# Nanobody variants against the glycine betaine monooxygenase reductase subunit

The nanobody covered a surface of loops, strands and helices on bmoB, the glycine betaine monooxygenase reductase subunit of Chromohalobacter israelensis. Prolines and aromatic rings lay there among charged side chains. All structures and binding effects described here were computed, and none was measured.

Target sequence: MTQNFFNPVTTQTWTNGRHNVRCVKVIQETWDVRTFCFMADQPVLFFFKPGQFVTLELEIDGEAVMRSYTISSSPSVPYSFSITVKRLPDGRVSNWLHENLQVGSELVVHGPVGDFNVIDYPADKVLMLSGGVGVTPLMSMTRWFFDTNANVDLQFVHSARTPRDIIFHRELEHIFSRIPDFRLHIVCERGDESGEPWAGFRGYLAQAMLELMVPDYLEREIFCCGPTPYMKAVKQVLKSNGFDMSHYHEESFGATPADVRADVEELAEQAEAEMEAVDTADMLQVEFSNSGKSIRIMPEETVHAAAAKLGLHIPKACGMGICGTCKVKKLAGEVTMEHNGGITEEDEADGYILSCCSTPKSHVAIEF

Starting nanobody: EVQLVESGGRLVRTGGSLRLSCAASGRIFDLLSMSWFRQAPGKEREVVADISYSSGYTWHADFVKGRFTISRDNAKNTVYLQMNSLKPEDTAVYYCAKEDSYHFGEYDHWGQGTQVTVSS

In silico complex, binder last:
């Protein structure tokens, strides 16, 4: 029997793509949150940019389901990777994972992908803002900074409903107690049901509270992840205080917030200039029925690019046909779609396409 | 399965007030976020206000700033939209929606809508 030893110098790192993995550990983090750890059967280094995600390819009740989860582990321990899942009452995938995913379970994942990460936005001073399960990408970043002895001044503000709902609480306290330039602030809406007092900040994160915890917050690179109202409230505080939003980053699986990017407007201006210069005989029309807008594009351009040129914001995460975020319904016409598993045959039969990797073969109409 | 039922929409005069309710059935846990949307005839559906059950954070669109207030009653699994100083342009069908827990900014459950009509 030939043993395959893990050699960190020569073992290949994974690349964005489709991977077969096996669950090797399940950790109960809180009463309703679990971490699932995965390895490949062959030696692989699971390097990624902290903050990135994977998309699980699952079969639930005979139906193919794709669902994205942040990689909560750090690439500093690249022999496995983990996702952290909160069980939600109406969460089809989250409940299925809690009920069915165990040590020895095999599944397919796609990735790693994502623009929300600390590698692409280096800074000496960082502020992390998380709400609830939004802690997961920021935990990956925090573990990375800690494990690599990063020379960064890190402030972490986490909001939870109650103290028992604080995901990774013990590990966060440990990490932040060991590094003088790392500061942790936890805000709980209320105390535990048991009546034990919460000694930290109470209520909801507000501007006055943020100023007390992190007086220099306007000087920091900011990474934010949480429910949409949480992230909108954070952005409102930042914008009203003149924060340069190019230093603000948030977790998004679909749309880039219009406040931080103007590329859709730039594409629309470019499209007008291109229309004046180009012979339209070879162009094909893409209609967006819900908006009432249409544009003529070259056959090599994607439906997603056509929407962007019209100022329409179709969600896009991977851009490679893996995650399914850019899925739209085609009402008429034909497209060429080059996908990597982000759409099922059932979705295609129902008229769905992945706009980020679909190009027109005829005039098409899209329900958008 | 979560079911959302809006109520309270009716005809009201300009400058009047109205409270919409969205009752959620089924189990609701802390990280579920709810939103009010509206759609006027011939216009696109637009978000009016958001609230997180777990964090209590609220957000209101600029066009309703100072006039509308989203709130919740966790004991009744109900989200409210208090609408004050109503204008004719507020005439629309109002929908409540539940945010997807893992695809923030996407909504996986919608109510049937309730009509609000503001007369001049």
């Amino acid at each position: 029997m030939t043993q395959n030893f893990f050699n960190p110098v020569t073992t290949q790192t994974w690349t964005n793509g489709r991977h077969n993995v096996r669950c090797v550990k399940v950790i109960q983090e809180t009463w309703d949150v679990r971490t699932f750890c995965f390895m490949a059967d062959q030696p692989v280094l699971f390097f990624f940019k902290p903050g990135q995600f994977v998309t699980l390819e699952l079969e639930i009740d005979g139906e193919a389901v794709m669902r994205s989860y942040t990689i909560s582990s750090s690439p500093s321990v690249p022999y496995s990777f983990s996702i952290t899942v909160k069980r939600l009452p109406d969460g089809r995938v989250s409940n299925w994972l809690h009920e069915n995913l165990q040590v020895g379970s095999e599944l397919v994942v796609h990735g790693p992908v994502g623009d929300f990460n600390v590698i692409d936005y280096p800074a000496d001073k960082v502020l992390m803002l998380s709400g609830g399960v939004g802690v997961t990408p920021l935990m990956s970043m925090t573990r990375w900074f800690f494990d690599t002895n990063a020379n960064v001044d890190l402030q972490f503000v986490h909001s939870a409903r109650t103290p028992r709902d604080i995901i990774f609480h013990r590990e966060l306290e440990h990490i932040f107690s060991r590094i003088p330039d790392f500061r942790l602030h936890i805000v709980c809406e209320r105390g535990d049901e048991s009546g034990e007092p919460w000694a930290g900040f109470r209520g909801y994160l507000a501007q006055a509270m943020l100023e007390l915890m992190v007086p220099d917050y306007l000087e920091r690179e900011i990474f934010c992840c949480g429910p949409t109202p949480y992230m909108k409230a954070v952005k409102q505080v930042l914008k009203s205080n003149g924060f340069d939003m190019s230093h603000y980053h948030e977790e998004s699986f679909g749309a880039t917030p219009a406040d931080v990017r103007a590329d859709v407007e730039e594409l629309a201006e470019q499209a007008e200039a291109e229309m004046e210069a180009v012979d339209t005989a070879d162009m094909l029309q893409v209609e967006f029925s819900n908006s009432g807008k249409s544009i003529r594009i070259m056959p090599e351009e994607t439906v997603h690019a056509a929407a962007a040129k019209l100022g329409l914001h179709i969600p896009k995460a991977c851009g490679m046909g893996i995650c399914g975020t850019c899925k739209v319904k085609k009402l008429a016409g034909e497209v060429t779609m080059e996908h990597n598993g982000g759409i099922t045959e059932e979705d295609e039969a129902d008229g769905y396409i992945l706009s980020c990797c679909s190009t027109p073969k005829s005039h098409v109409a899209i329900e958008f | 399965e979560v079911q959302l039922v809006e109520s309270g929409g009716r005809l009201v005069r300009t400058g009047g007030s109205l409270r919409l309710s969205c009752a959620a059935s089924g189990r609701i846990f802390d990280l579920l976020s709810m939103s009010w949307f509206r759609q006027a005839p011939g216009k696109e559906r637009e978000v009016v206000a958001d609230i997180s059950y777990s964090s209590g954070y609220t957000w209101h669109a600029d066009f309703v700033k100072g006039r509308f207030t989203i709130s919740r009653d966790n004991a009744k699994n109900t989200v409210y939209l208090q609408m004050n100083s109503l204008k004719p342009e507020d005439t629309a069908v109002y929908y409540c929606a539940k945010e997807d827990s893992y695809h923030f900014g996407e909504y996986d459950h919608w109510g049937q809508g309730t009509q609000v009509t503001v007369s001049s």

Residues were numbered sequentially along each chain, without an antibody numbering scheme.

## CDR1 beside the target's P89–D90 loop

The first variant carried I28V in CDR1, where isoleucine grazed target P89 and D90. It ranked far worse than the starting design. No reliable binding arrangement emerged, and the sparse original contacts did not explain why removing one carbon mattered so much.

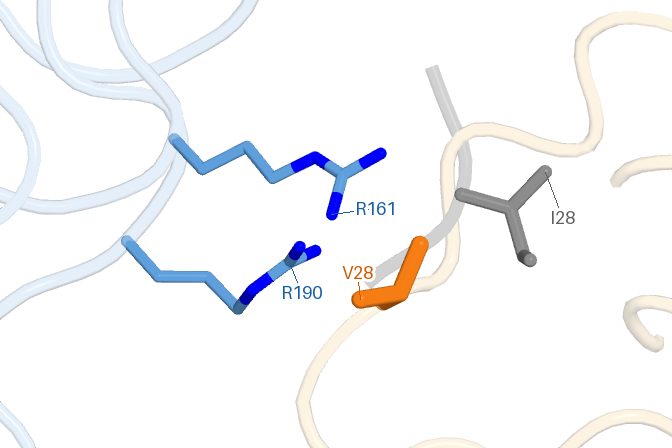
Binder I28V with target R161 and R190, showing the old side chain in gray, the new in orange and target residues in blue. Dashes in these pictures mark polar contacts in a single prediction; the text counts only contacts that most of the models share.

I28T replaced the same lightly engaged isoleucine with threonine. This variant ranked better and became the working design. T28 rested against target P89. Because threonine and valine are similar in shape, the hydroxyl probably made the difference, perhaps by suiting the polar surroundings of target D90.

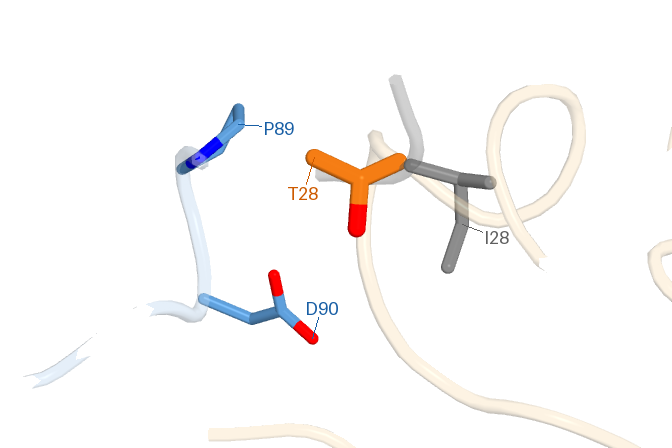
Binder I28T with target P89 and D90.

## CDR3 and the target's glycine-rich patch

F104Y added a hydroxyl to a CDR3 ring that lay against target V133, G134, C225, G226 and P227. The replacement was predicted to destabilize the complex greatly. The nanobody could not be placed with confidence, suggesting that this largely nonpolar site had no room or hydrogen-bond partner for the hydroxyl.

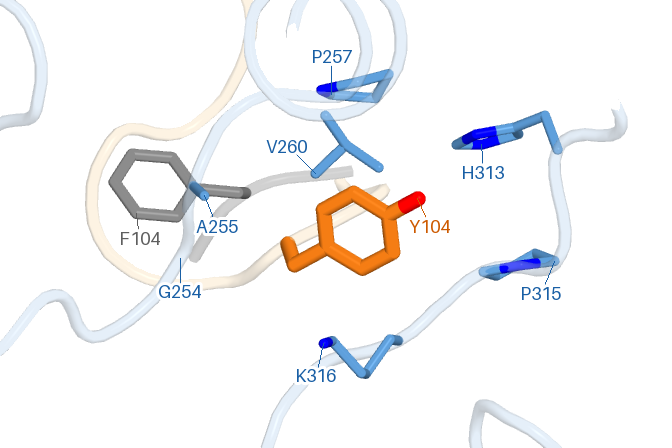
Binder F104Y with target G254, P257, H313 and K316.

E106A removed a CDR3 carboxylate from a position in marginal contact with target F253 and G254. The variant ranked far below the working design, and its placement was uncertain. Such light contacts offered no clear reason for the loss.

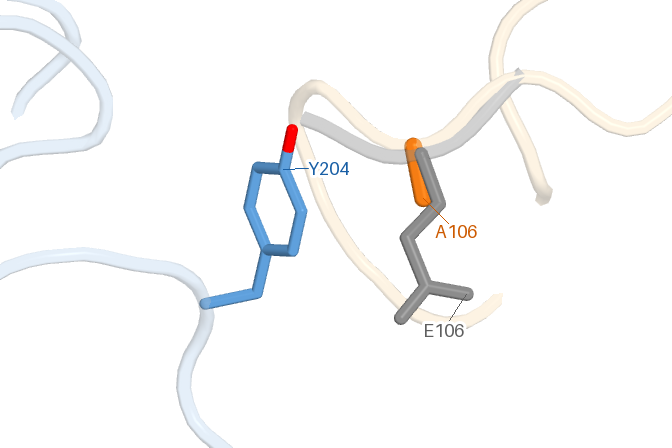
Binder E106A with target Y204.

## Polar contacts at target E189, Y204 and T228

L32W and S54Y were introduced together. In CDR1, L32 brushed target D90, while in CDR2, S54 hydrogen-bonded to target E189 and Y204 and leaned on the latter. The pair ranked much worse, with no dependable model of the complex. Crowding or loss of the serine's bonds could have been responsible, but neither replacement was tested alone.

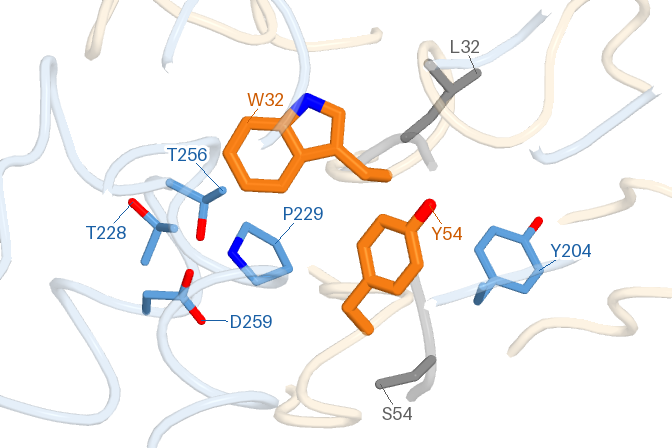
Binder L32W and S54Y with target Y204, T228, P229, T256 and D259.

E99W replaced a CDR3 glutamate that touched target P227 and T228 and hydrogen-bonded to both the backbone and side chain of T228. Strong destabilization of the complex was predicted, and the new contacts could not be assigned reliably. Tryptophan cannot accept hydrogen bonds as a carboxylate does, so a polar anchor was probably lost.

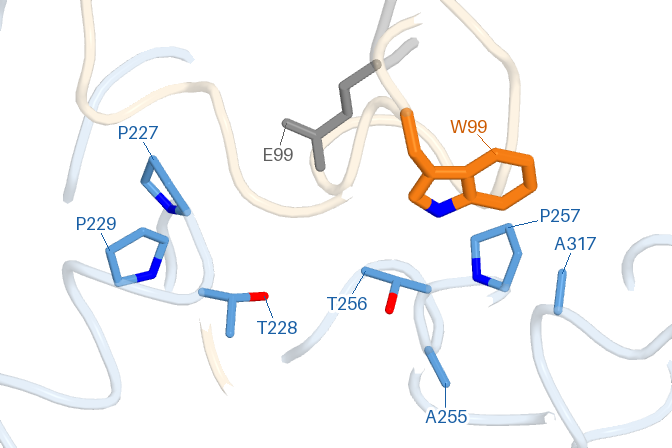
Binder E99W with target P227, T228, P229 and T256.

## CDR1 between target D90 and R161

R27L and L32V altered two CDR1 residues that only skimmed target P89 and D90, respectively. This variant ranked worse and was set aside. L27 met target D90, whereas V32 had no lasting partner. Binder D30 gained a salt bridge to target R161, but binder V2, T28 and Y57 lost contact with target D90, P89 and A233, respectively. These scattered losses may have outweighed the gains.

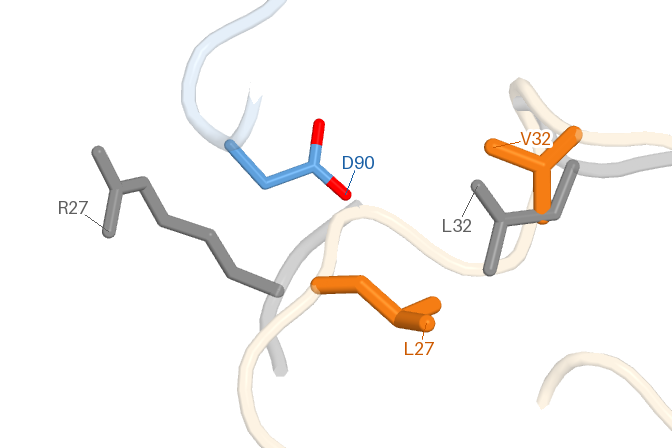
Binder R27L and L32V with target D90.

L31Y and L32Y replaced adjacent CDR1 leucines, the first lying against target R161 and the second just reaching target D90. Together they were predicted to stabilize the complex, and both entered the working design. The nanobody shifted, with Y31 against target P89 and Y32 lacking a steady contact. Binder T28 gained packing and a hydrogen bond with target D90, while binder F104 lost touch with target G134. The benefit may therefore have come partly from reseating CDR1.

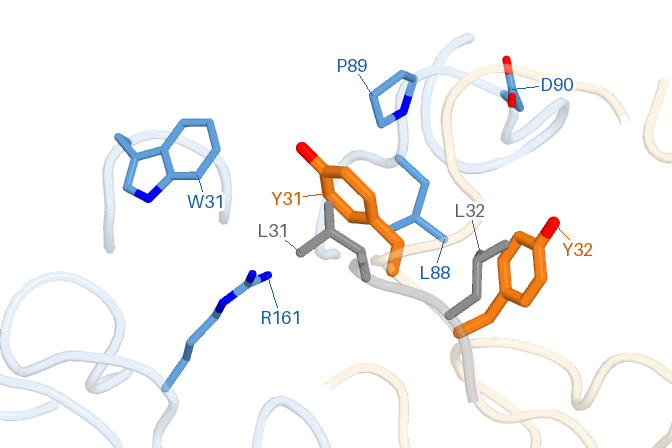
Binder L31Y and L32Y with target W31, L88, P89, D90 and R161.

## Ring side chains across the CDRs

S54F in CDR2 was paired with H103L in CDR3. S54 had hydrogen-bonded to target E189. H103 had contacted target R67, S68 and F253, with hydrogen bonds to R67 and the S68 backbone. The variant ranked far worse and yielded no trustworthy arrangement. Neither new side chain could form hydrogen bonds, a plausible cause at either site.

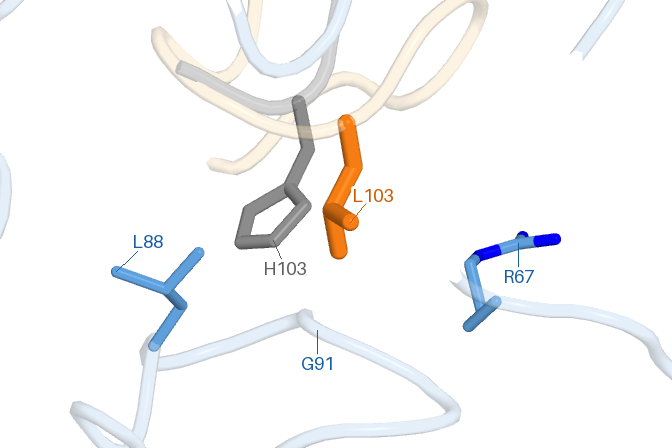
Binder H103L with target R67, L88 and G91.

Another variant combined Y31L with Y53W. Binder Y31 had rested on target P89, and Y53 in CDR2 had touched target R161 and E189 while hydrogen-bonding to E189. A large destabilization was predicted, leaving the binding mode unresolved. Since earlier working designs had accommodated L31, the bulkier ring and missing hydroxyl at position 53 were the likelier cause, though this was not isolated.

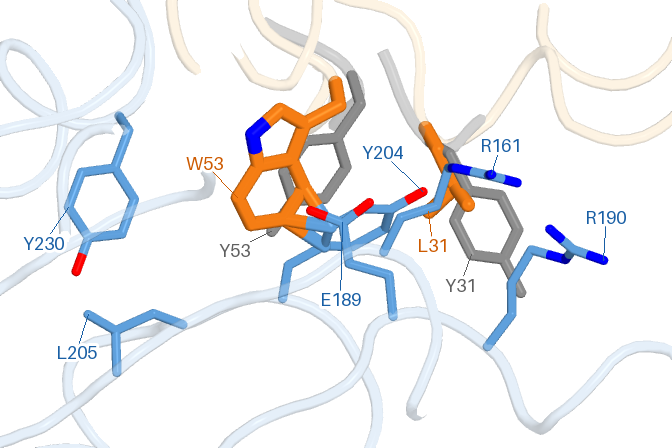
Binder Y31L and Y53W with target R161, E189, R190 and Y204.

Y31L was then combined with F104S, replacing both the ring on target P89 and the ring against target V133 and C225–P227. This pair also ranked far worse. No convincing complex was modelled. Serine probably left the nonpolar patch uncovered, consistent with the sensitivity seen for F104Y, although Y31L may have contributed.

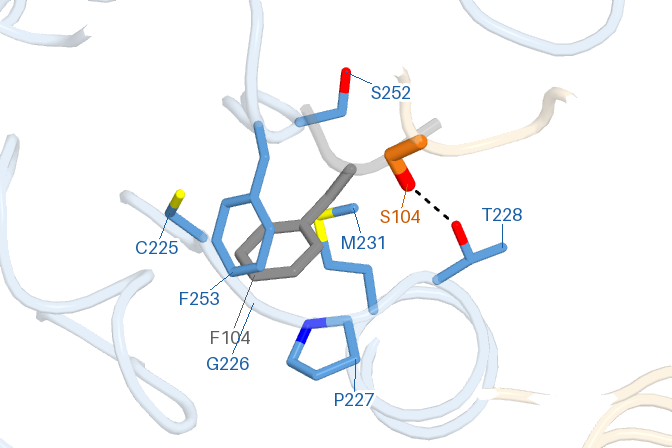
Binder F104S with target C225, G226, P227 and F253.

## Charged edges at target E189 and D90

S54D replaced the CDR2 serine bonded to target E189, and K98R replaced a CDR3 lysine that had no persistent target contact. The variant ranked better, and both replacements were carried forward. As the nanobody shifted, R98 formed a salt bridge with target D90, and D54 packed against and hydrogen-bonded to target Y204. Binder Y32 gained a hydrogen bond to target D90, and the Y31 backbone gained one to target R161. These additions apparently outweighed the like charges of binder D54 and target E189, as well as a lost hydrogen bond between binder H103 and target R67. The two replacements' contributions could not be separated.

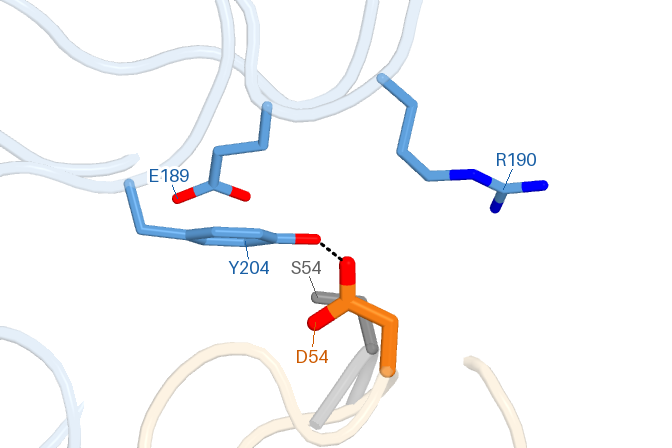
Binder S54D with target E189, R190 and Y204.

## CDR1 and CDR2 around target P229

S33Y in CDR1 and S52Y in CDR2 enlarged two serines that sat against target P229. The combination was predicted to destabilize the complex. Both tyrosines reached target P227 and P229, and Y52 also touched target Y204 and hydrogen-bonded to target E189. However, the nanobody moved, breaking the bonds from binder T28 to target D90 and from the Y31 backbone to target R161. The rings probably gained local contacts at the expense of CDR1's fit.

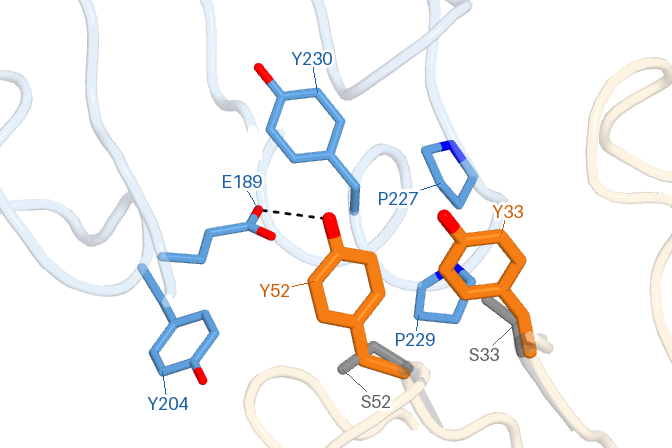
Binder S33Y and S52Y with target E189, Y204, P227 and P229.

S33F changed the same CDR1 serine on target P229, while Y53R replaced a tyrosine that lay against target R161 and R190 and hydrogen-bonded to target E189. The result ranked far worse than the working design. F33 contacted target P227 and P229. R53 formed a salt bridge with target E189 but approached the positive charges of target K86 and R161, and binder Y32 lost its hold on target D90. Repulsion, added bulk or both may have been responsible.

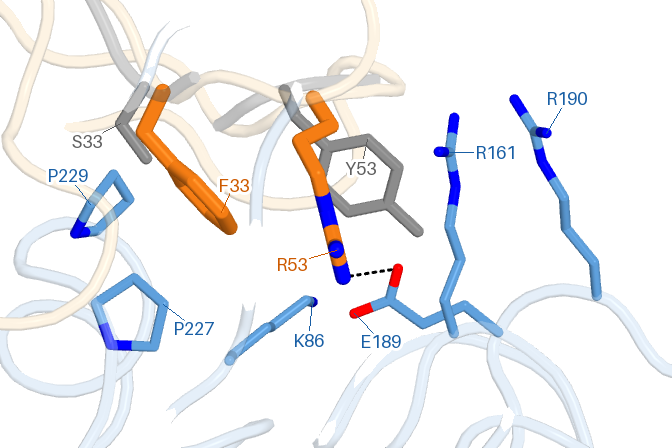
Binder S33F and Y53R with target K86, R161, E189, P227 and P229.

## The interface as a whole

The best design carried I28T, L31Y, L32Y, S54D and K98R. It ranked far better than the starting nanobody, and its interface was predicted with confidence.

Final nanobody: EVQLVESGGRLVRTGGSLRLSCAASGRTFDYYSMSWFRQAPGKEREVVADISYDSGYTWHADFVKGRFTISRDNAKNTVYLQMNSLKPEDTAVYYCAREDSYHFGEYDHWGQGTQVTVSS

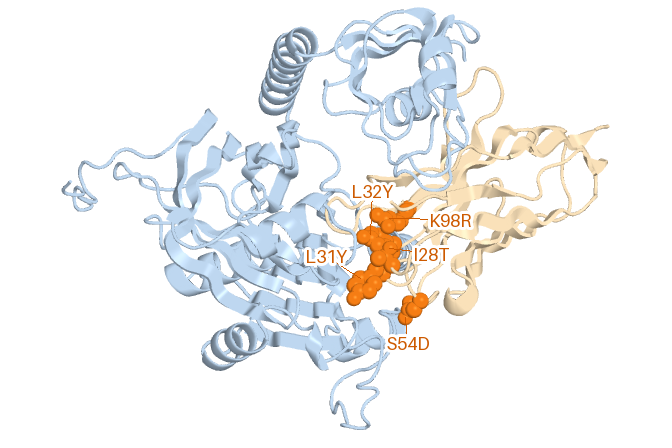
The final complex, with the target in pale blue, the binder in pale orange and side chains differing from the start as orange spheres.

In CDR3, the predictions favored phenylalanine at 104 against target V133 and C225–P227, glutamate at 99 bonded to target T228 and, for less clear reasons, glutamate at 106. Around target P89 and D90, they favored threonine at binder position 28 and, from paired replacements, tyrosines at 31 and 32 and arginine at 98. Paired evidence also supported binder Y53, H103, a compact polar residue at 54, and small residues at 33 and 52 beside target P229. Binder D50 and W59 engaged target K232, and binder Y57 spanned target Y204 and P229, but these three were never varied.

The predictions disfavored valine at binder position 28 and a hydroxyl on the ring at 104. They also went against variants that crowded target P229, put rings at binder position 54, traded hydrogen-bonding anchors for hydrophobic side chains, or placed positive charge beside target K86 and R161.